A long, shallow-edged band of hydrophobic side chains flanked by charges sets a binder a double problem: it has to cover the nonpolar surface while accommodating the acidic and basic groups alongside it. The site here, formed mostly by helices, belongs to the eukaryotic 33 kDa axonemal inner dynein arm light chain, and the binder is a 77-residue minibinder with three helices.

Target sequence: MKNNAFDKKFNNQPSGAKKLPPVDDKGRLKTPNQTEDVLNSILPPREWDENGQYWIQRVSSSPATRLDVINLQEQLDHMLQKRQARETGICPVRRELYSQCFDELIRQVTINCQERGLLLLRVRDEIRMSIAAYQTLYESSVAFGMRKALQEEQGKTDMEIKIKELEEEKALLEQQVTELKAKCEMIEKHEAEQRAMEERKHAEEIAFLKKTNVQLKTQLEGILSPQKKS

Starting binder: SSSEEDQAKLREAVEAFLAAVEAKDKVEAYRTFINVVIRLLLADDDDTEESARLLAYLGSRLPKVVNDSLANDDDNN

All the structures and binding outcomes described here are computed, and none has been measured.

In the starting model, binder helix 2 lays Phe33, Ile34, Val37, Ile38, Leu41 and Leu42 along a target surface that includes Val69, Tyr98, Phe102, Leu105 and Leu120. Helix 3 follows the target from Arg116 to Tyr134, and helix 1 supplies a salt bridge from Asp6 to target Arg66. Each variant below carries a single mutation and is compared with the parent, the best design up to that point.

L42Y, in helix 2, is expected to reduce affinity sharply. The parent's Leu42 rests against target Arg66, Val69 and Ile70, and its backbone hydrogen-bonds to Arg66. With tyrosine there, the binder can no longer be placed reliably on the target. There are no trustworthy new contacts to inspect, but the long, rigid ring probably does not fit where leucine sits.

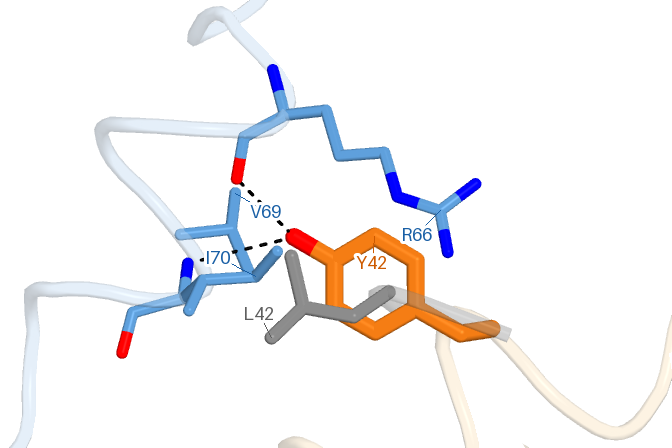
L42Y is shown with the old side chain in gray, the new one in orange, and target Arg66, Val69 and Ile70 in blue. The close-ups each come from a single predicted structure, whose polar contacts are dashed; the text counts only contacts that most of the models share.

With A52K, in helix 3, predicted affinity is essentially unchanged. Ala52 only grazes target Arg116 and Leu119, whereas lysine lies against Glu115 and Leu119 and forms a salt bridge with Glu115. An exposed ion pair may only just repay the cost of shedding water and ordering a flexible side chain. The parent keeps alanine.

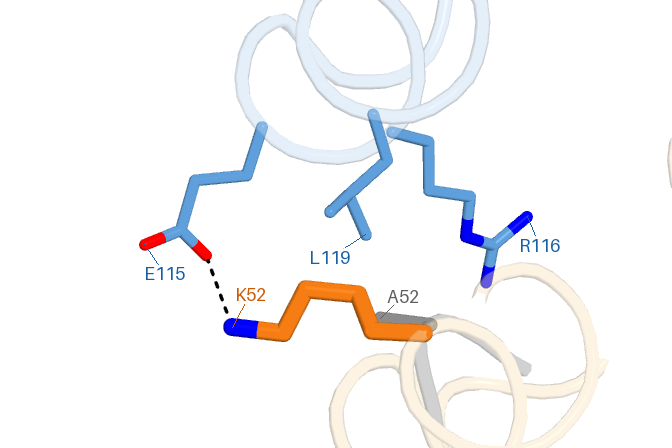
A52K is shown beside target Glu115, Arg116 and Leu119.

The calculation strongly disfavors I34Y. Ile34, in the middle of helix 2, fits against target Tyr98 and Leu105, and the tyrosine variant yields no dependable bound arrangement. An aromatic neighbor on the target does not guarantee room for another ring, and tyrosine also brings a hydroxyl that would be costly to bury without a partner.

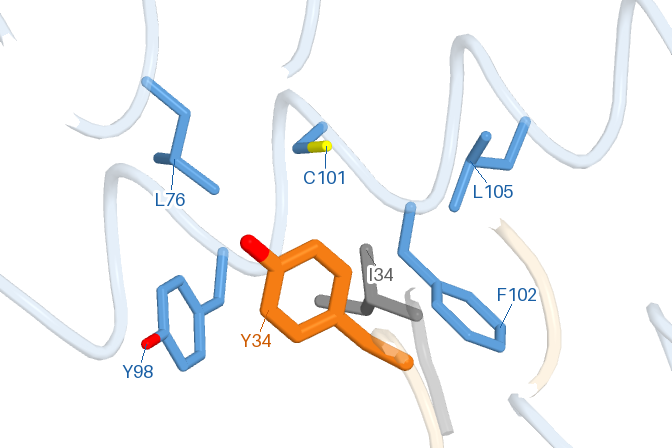
I34Y appears among target Leu76, Tyr98, Cys101, Phe102 and Leu105.

V37Y, one turn along the same helix, is predicted to destabilize the complex severely. The compact Val37 meets target Leu105 and Leu120, a match of aliphatic surfaces. After the mutation, the position of the binder becomes uncertain, plausibly because so large a side chain would hold the helix away from the target.

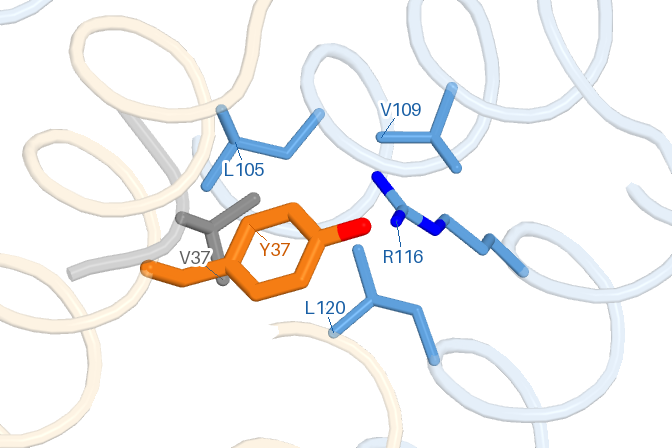
V37Y is drawn with target Leu105, Val109, Arg116 and Leu120.

Predicted affinity falls steeply with L40P. Leu40 makes only glancing contact with target Arg116, so losing that contact hardly explains why no convincing complex emerges. The likelier cause lies in the backbone: proline lacks the amide hydrogen needed for helical hydrogen bonding and may distort helix 2. The starting design remains the parent.

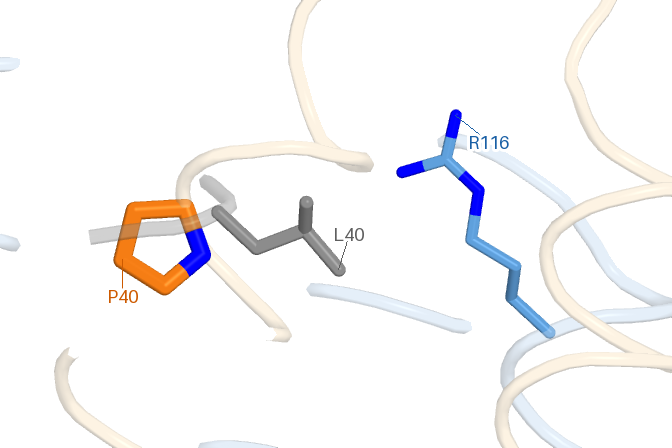
The L40P variant is laid onto the parent's pose, near target Arg116.

P63I, in helix 3, is expected to enhance affinity greatly. Pro63 contacts target Glu126, and isoleucine keeps that contact while also reaching the nonpolar Val123. The added hydrophobic packing may help, as may a more regular helix once the proline is gone, although this variant cannot separate the two effects. Ile63 is carried forward in the new parent.

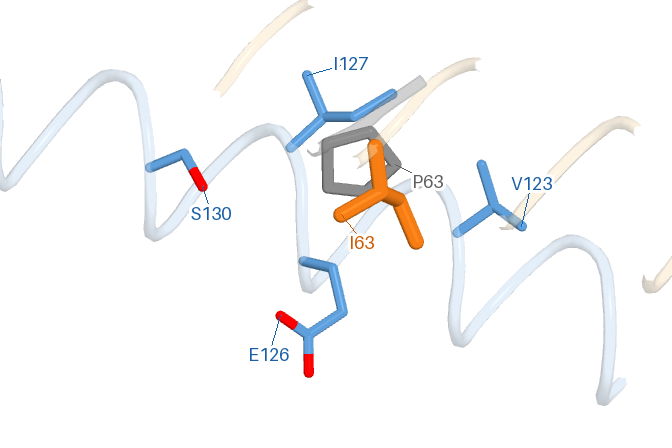
P63I is shown with target Val123, Glu126, Ile127 and Ser130.

D74E, near the end of helix 3, makes no appreciable difference to predicted affinity. Neither aspartate nor the longer glutamate holds a lasting contact with the target, and the negative charge is the same. Elsewhere, binder Ser51 loses its contact with target Arg116 at no evident net cost. The mutation is not kept.

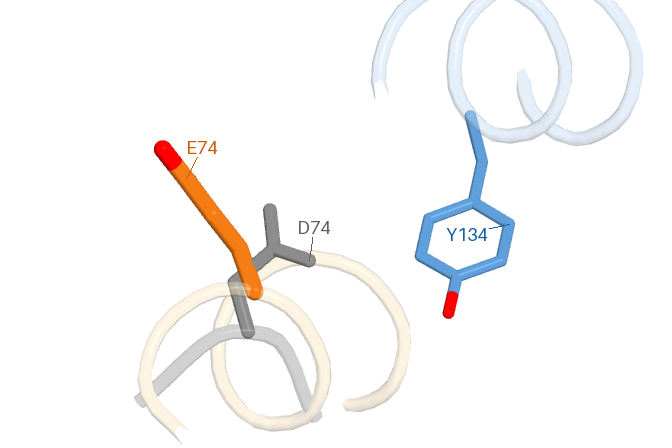
D74E is drawn near target Tyr134.

The calculation is indifferent to N67A. In helix 3, Asn67 hydrogen-bonds to target Ser130, which alanine merely brushes. The bond may be worth little when water can satisfy the same groups, or alanine's preference for helices may offset its loss. Asn67 stays.

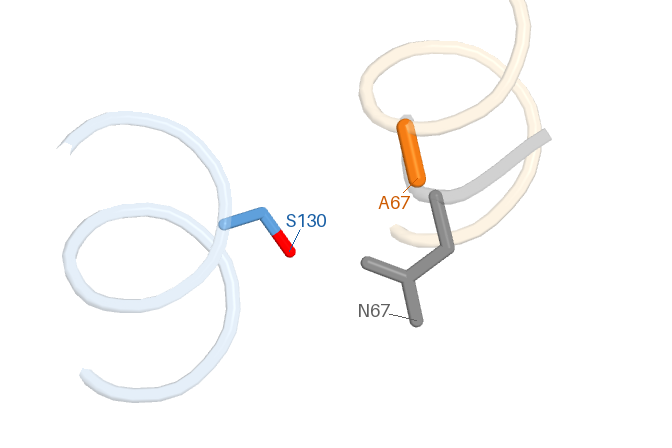
N67A is shown opposite target Ser130.

Predicted affinity rises with D74L. Where Asp74 has no persistent partner, leucine settles against target Tyr134, Leu137 and Tyr138, extending the interface at the end of helix 3. An uncharged side chain plausibly suits this aromatic and aliphatic patch better than a carboxylate does. Leu74 joins Ile63 in the parent.

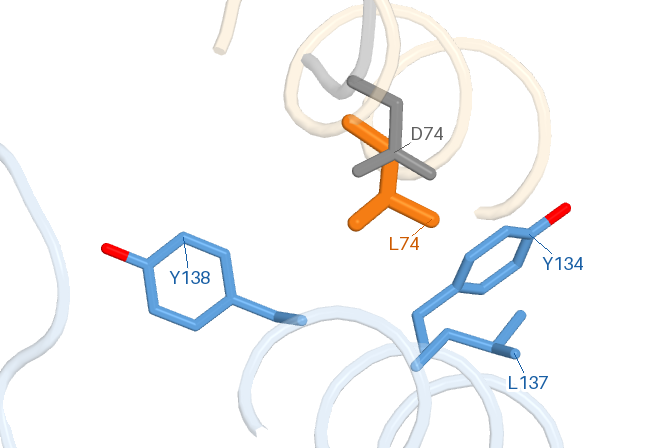
D74L appears with target Tyr134, Leu137 and Tyr138.

The L74P variant is expected to bind about as well as this parent. Proline gives up leucine's close packing and only skims target Tyr134 and Tyr138. Taken with the glutamate result, this suggests that removing the negative charge at position 74 matters more than the exact packing. Proline is probably tolerated because little helix remains beyond it to disrupt. Leucine is retained.

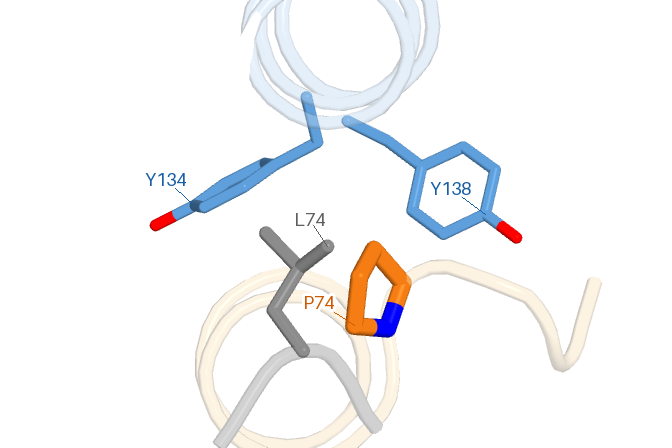
L74P is shown near target Tyr134 and Tyr138, with the parent laid onto the variant's pose.

R31Y, in helix 2, leaves the predicted stability of the complex about the same. Arg31 pairs with target Asp77 in the starting model, but in this parent it has only a marginal contact with Tyr98. Tyrosine leans on target Arg94 and Tyr98, and its neighbors adjust. Binder Glu28 gains a salt bridge to Arg94, binder Arg39 gains a hydrogen bond to target Gln73, and binder Ile34 trades target Leu105 for Phe102. Meanwhile, binder Val27 and Tyr30 lose their contacts with Arg94 and Tyr98, respectively. The gains and losses appear to cancel, and Arg31 stays.

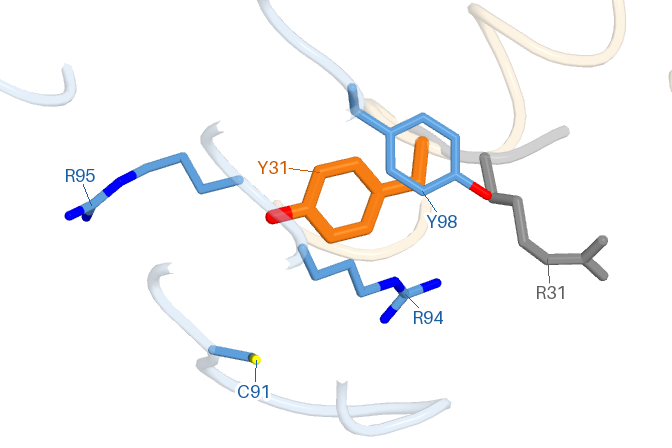
R31Y is drawn among target Cys91, Arg94, Arg95 and Tyr98.

N77Q is neutral in the calculation. This is the binder's C-terminal residue, in the loop beyond helix 3, and neither amide side chain engages the target consistently. An extra methylene has little to act on here, and the parent is unchanged.

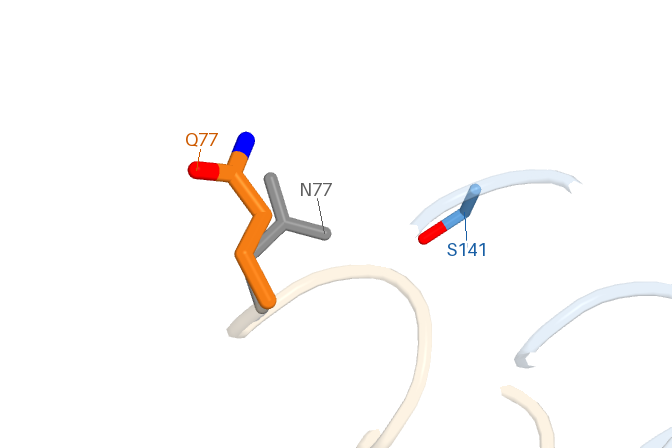
N77Q is shown with target Ser141.

Predicted affinity holds steady with N67E. Glutamate preserves asparagine's hydrogen bond to target Ser130 but puts a negative charge near target Glu126. Binder Arg39 gains a hydrogen bond to target Gln73, and binder Asp73 replaces Ala71 against target Tyr134. Any repulsion seems to be small or compensated. With alanine also tolerated, position 67 looks permissive, and it remains asparagine.

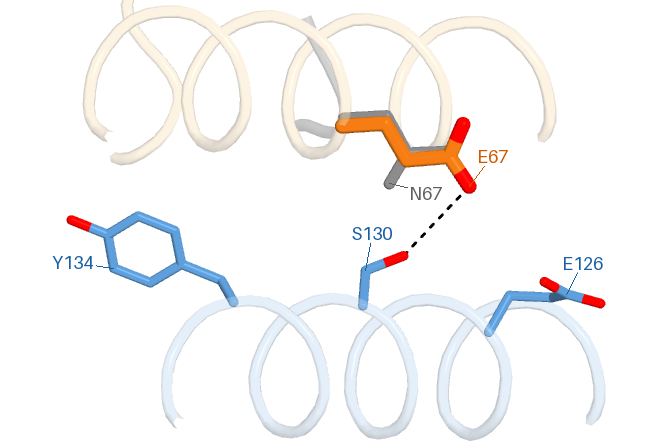
N67E appears beside target Glu126, Ser130 and Tyr134.

Y30E, in helix 2, is predicted to stabilize the complex. Tyr30 lies against target Tyr98, Phe102 and Ile127; glutamate keeps only Tyr98 from that set but forms a salt bridge with target Arg95. Nearby, binder Ile34 gains contact with Phe102, binder Asn35 makes a backbone hydrogen bond to target Gln73, and binder Val27 shifts from target Arg94 to Glu87. Farther away, binder Ala71 loses contact with target Tyr134.

A reasonable inference is that glutamate suits this boundary between nonpolar and charged surface, with its methylenes against the Tyr98 ring and its carboxylate meeting the arginine. The parent now carries Y30E/P63I/D74L.

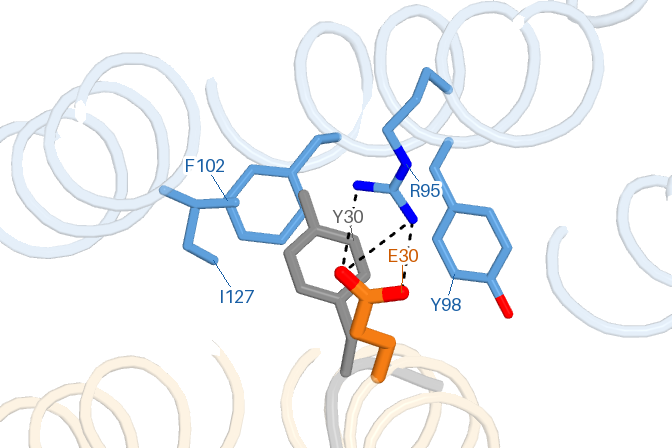
Y30E is shown with target Arg95, Tyr98, Phe102 and Ile127.

D75A is expected to have little effect on affinity. At the end of helix 3, neither aspartate nor alanine maintains contact with the target. Unlike its neighbor at position 74, this acid has no target surface close by, which may be why removing it gains nothing. The mutation is not adopted.

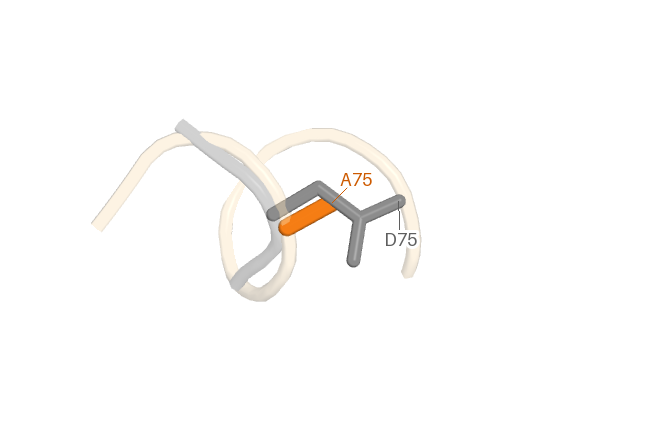
D75A is shown with no target residue close enough to draw.

The calculation neither favors nor disfavors L40M. In this parent Leu40 has no sustained target contact, and methionine makes none either. That a helix-compatible replacement is harmless supports the idea that proline's effect at this position comes through the backbone. Leu40 is kept.

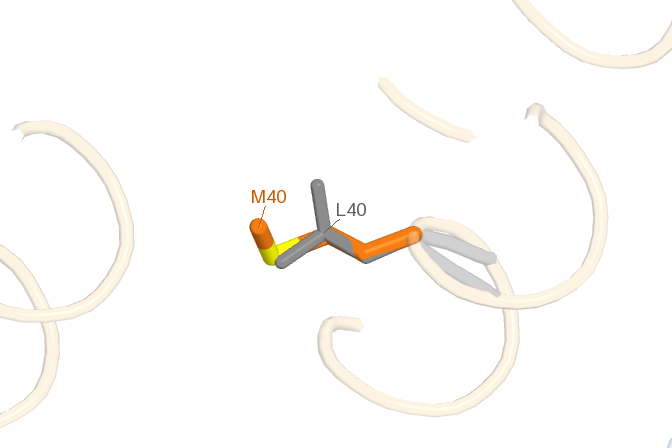
L40M is shown on the binder, with no target residue near enough to include.

The I38Y variant is expected to be a weaker binder. Ile38, in helix 2, contacts target Val69 and Gln73. Tyrosine keeps Gln73, leaves Val69 and reaches target Leu72, Cys101 and Leu105. At the same time, binder Arg31 loses the salt bridge it makes with target Asp77 in this parent, and binder Ile34 loses Cys101. Binder Val27 moves from target Glu87 back to Arg94, and binder Val66 picks up target Ile127. The ring seems to win its contacts by disturbing its neighbors, so touching more residues need not mean a better fit. Ile38 stays.

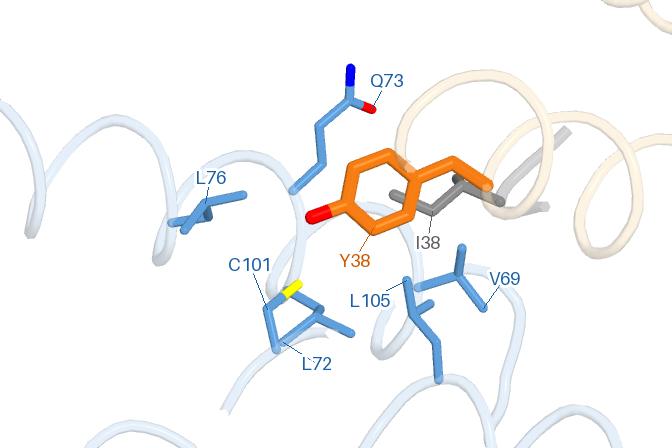
I38Y is drawn among target Val69, Leu72, Gln73, Leu76, Cys101 and Leu105.

With S1T, predicted affinity is much as before. Neither serine nor threonine at the binder's N-terminus forms a stable contact with the target. Binder Leu74 loses touch with target Tyr138 in this model, a distant change that the local contacts do not explain. The mutation is not carried forward.

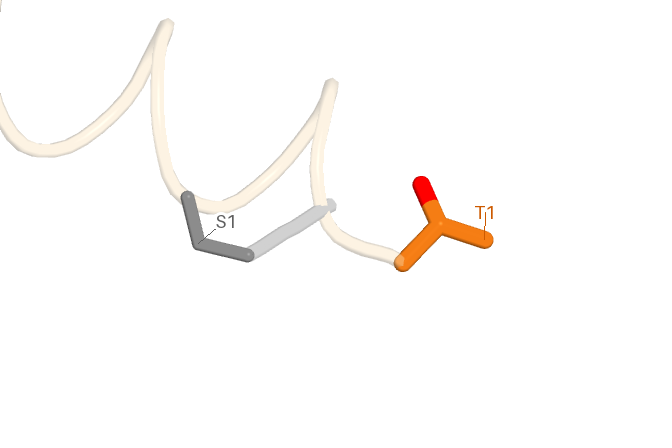
S1T is shown with the parent laid onto the variant's pose and no target residue close enough to draw.

The best design overall is Y30E/P63I/D74L, which is expected to be a far stronger binder than the starting design and whose interface is predicted with confidence.

Final binder: SSSEEDQAKLREAVEAFLAAVEAKDKVEAERTFINVVIRLLLADDDDTEESARLLAYLGSRLIKVVNDSLANDLDNN

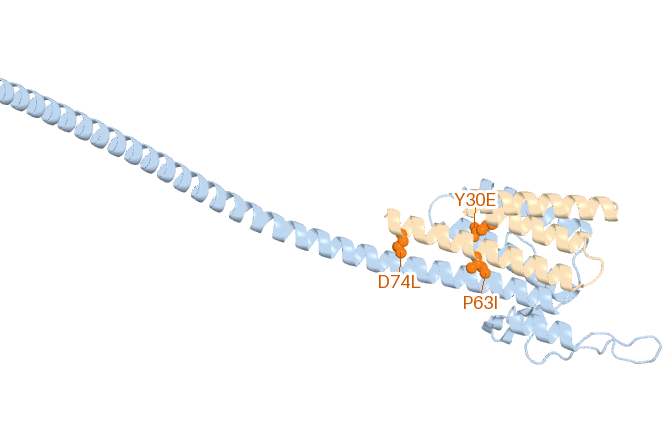
The whole final complex is shown with the target in pale blue, the binder in pale orange and the side chains of Y30E/P63I/D74L as orange spheres.

Against this target, the predictions favor a closely fitted hydrophobic face on helix 2. Binder Ile34, Val37, Ile38 and Leu42, together with the unvaried Phe33 and Leu41, cover the surface around target Val69, Phe102, Leu105 and Leu120. Aliphatic side chains of modest size are preferred to tyrosine, which is disfavored at position 38 and strongly so at 34, 37 and 42. At the edge of this face, the calculation prefers glutamate at position 30, paired with target Arg95. The final model also pairs binder Asp6, Arg31 and Asp44 with target Arg66, Asp77 and Arg116, respectively, although an added salt bridge does not always help, as lysine at position 52 shows.

Along helix 3, the predictions favor a hydrophobic, helix-compatible residue such as isoleucine at position 63, facing target Val123, and a nonpolar residue in place of an acid at 74, beside target Tyr134, Leu137 and Tyr138. Proline is best avoided at helical positions 40 and 63, though it is tolerated near the helix end at 74. The substitutions tried at binder positions 1, 31, 52, 67, 75 and 77 make little difference to predicted affinity.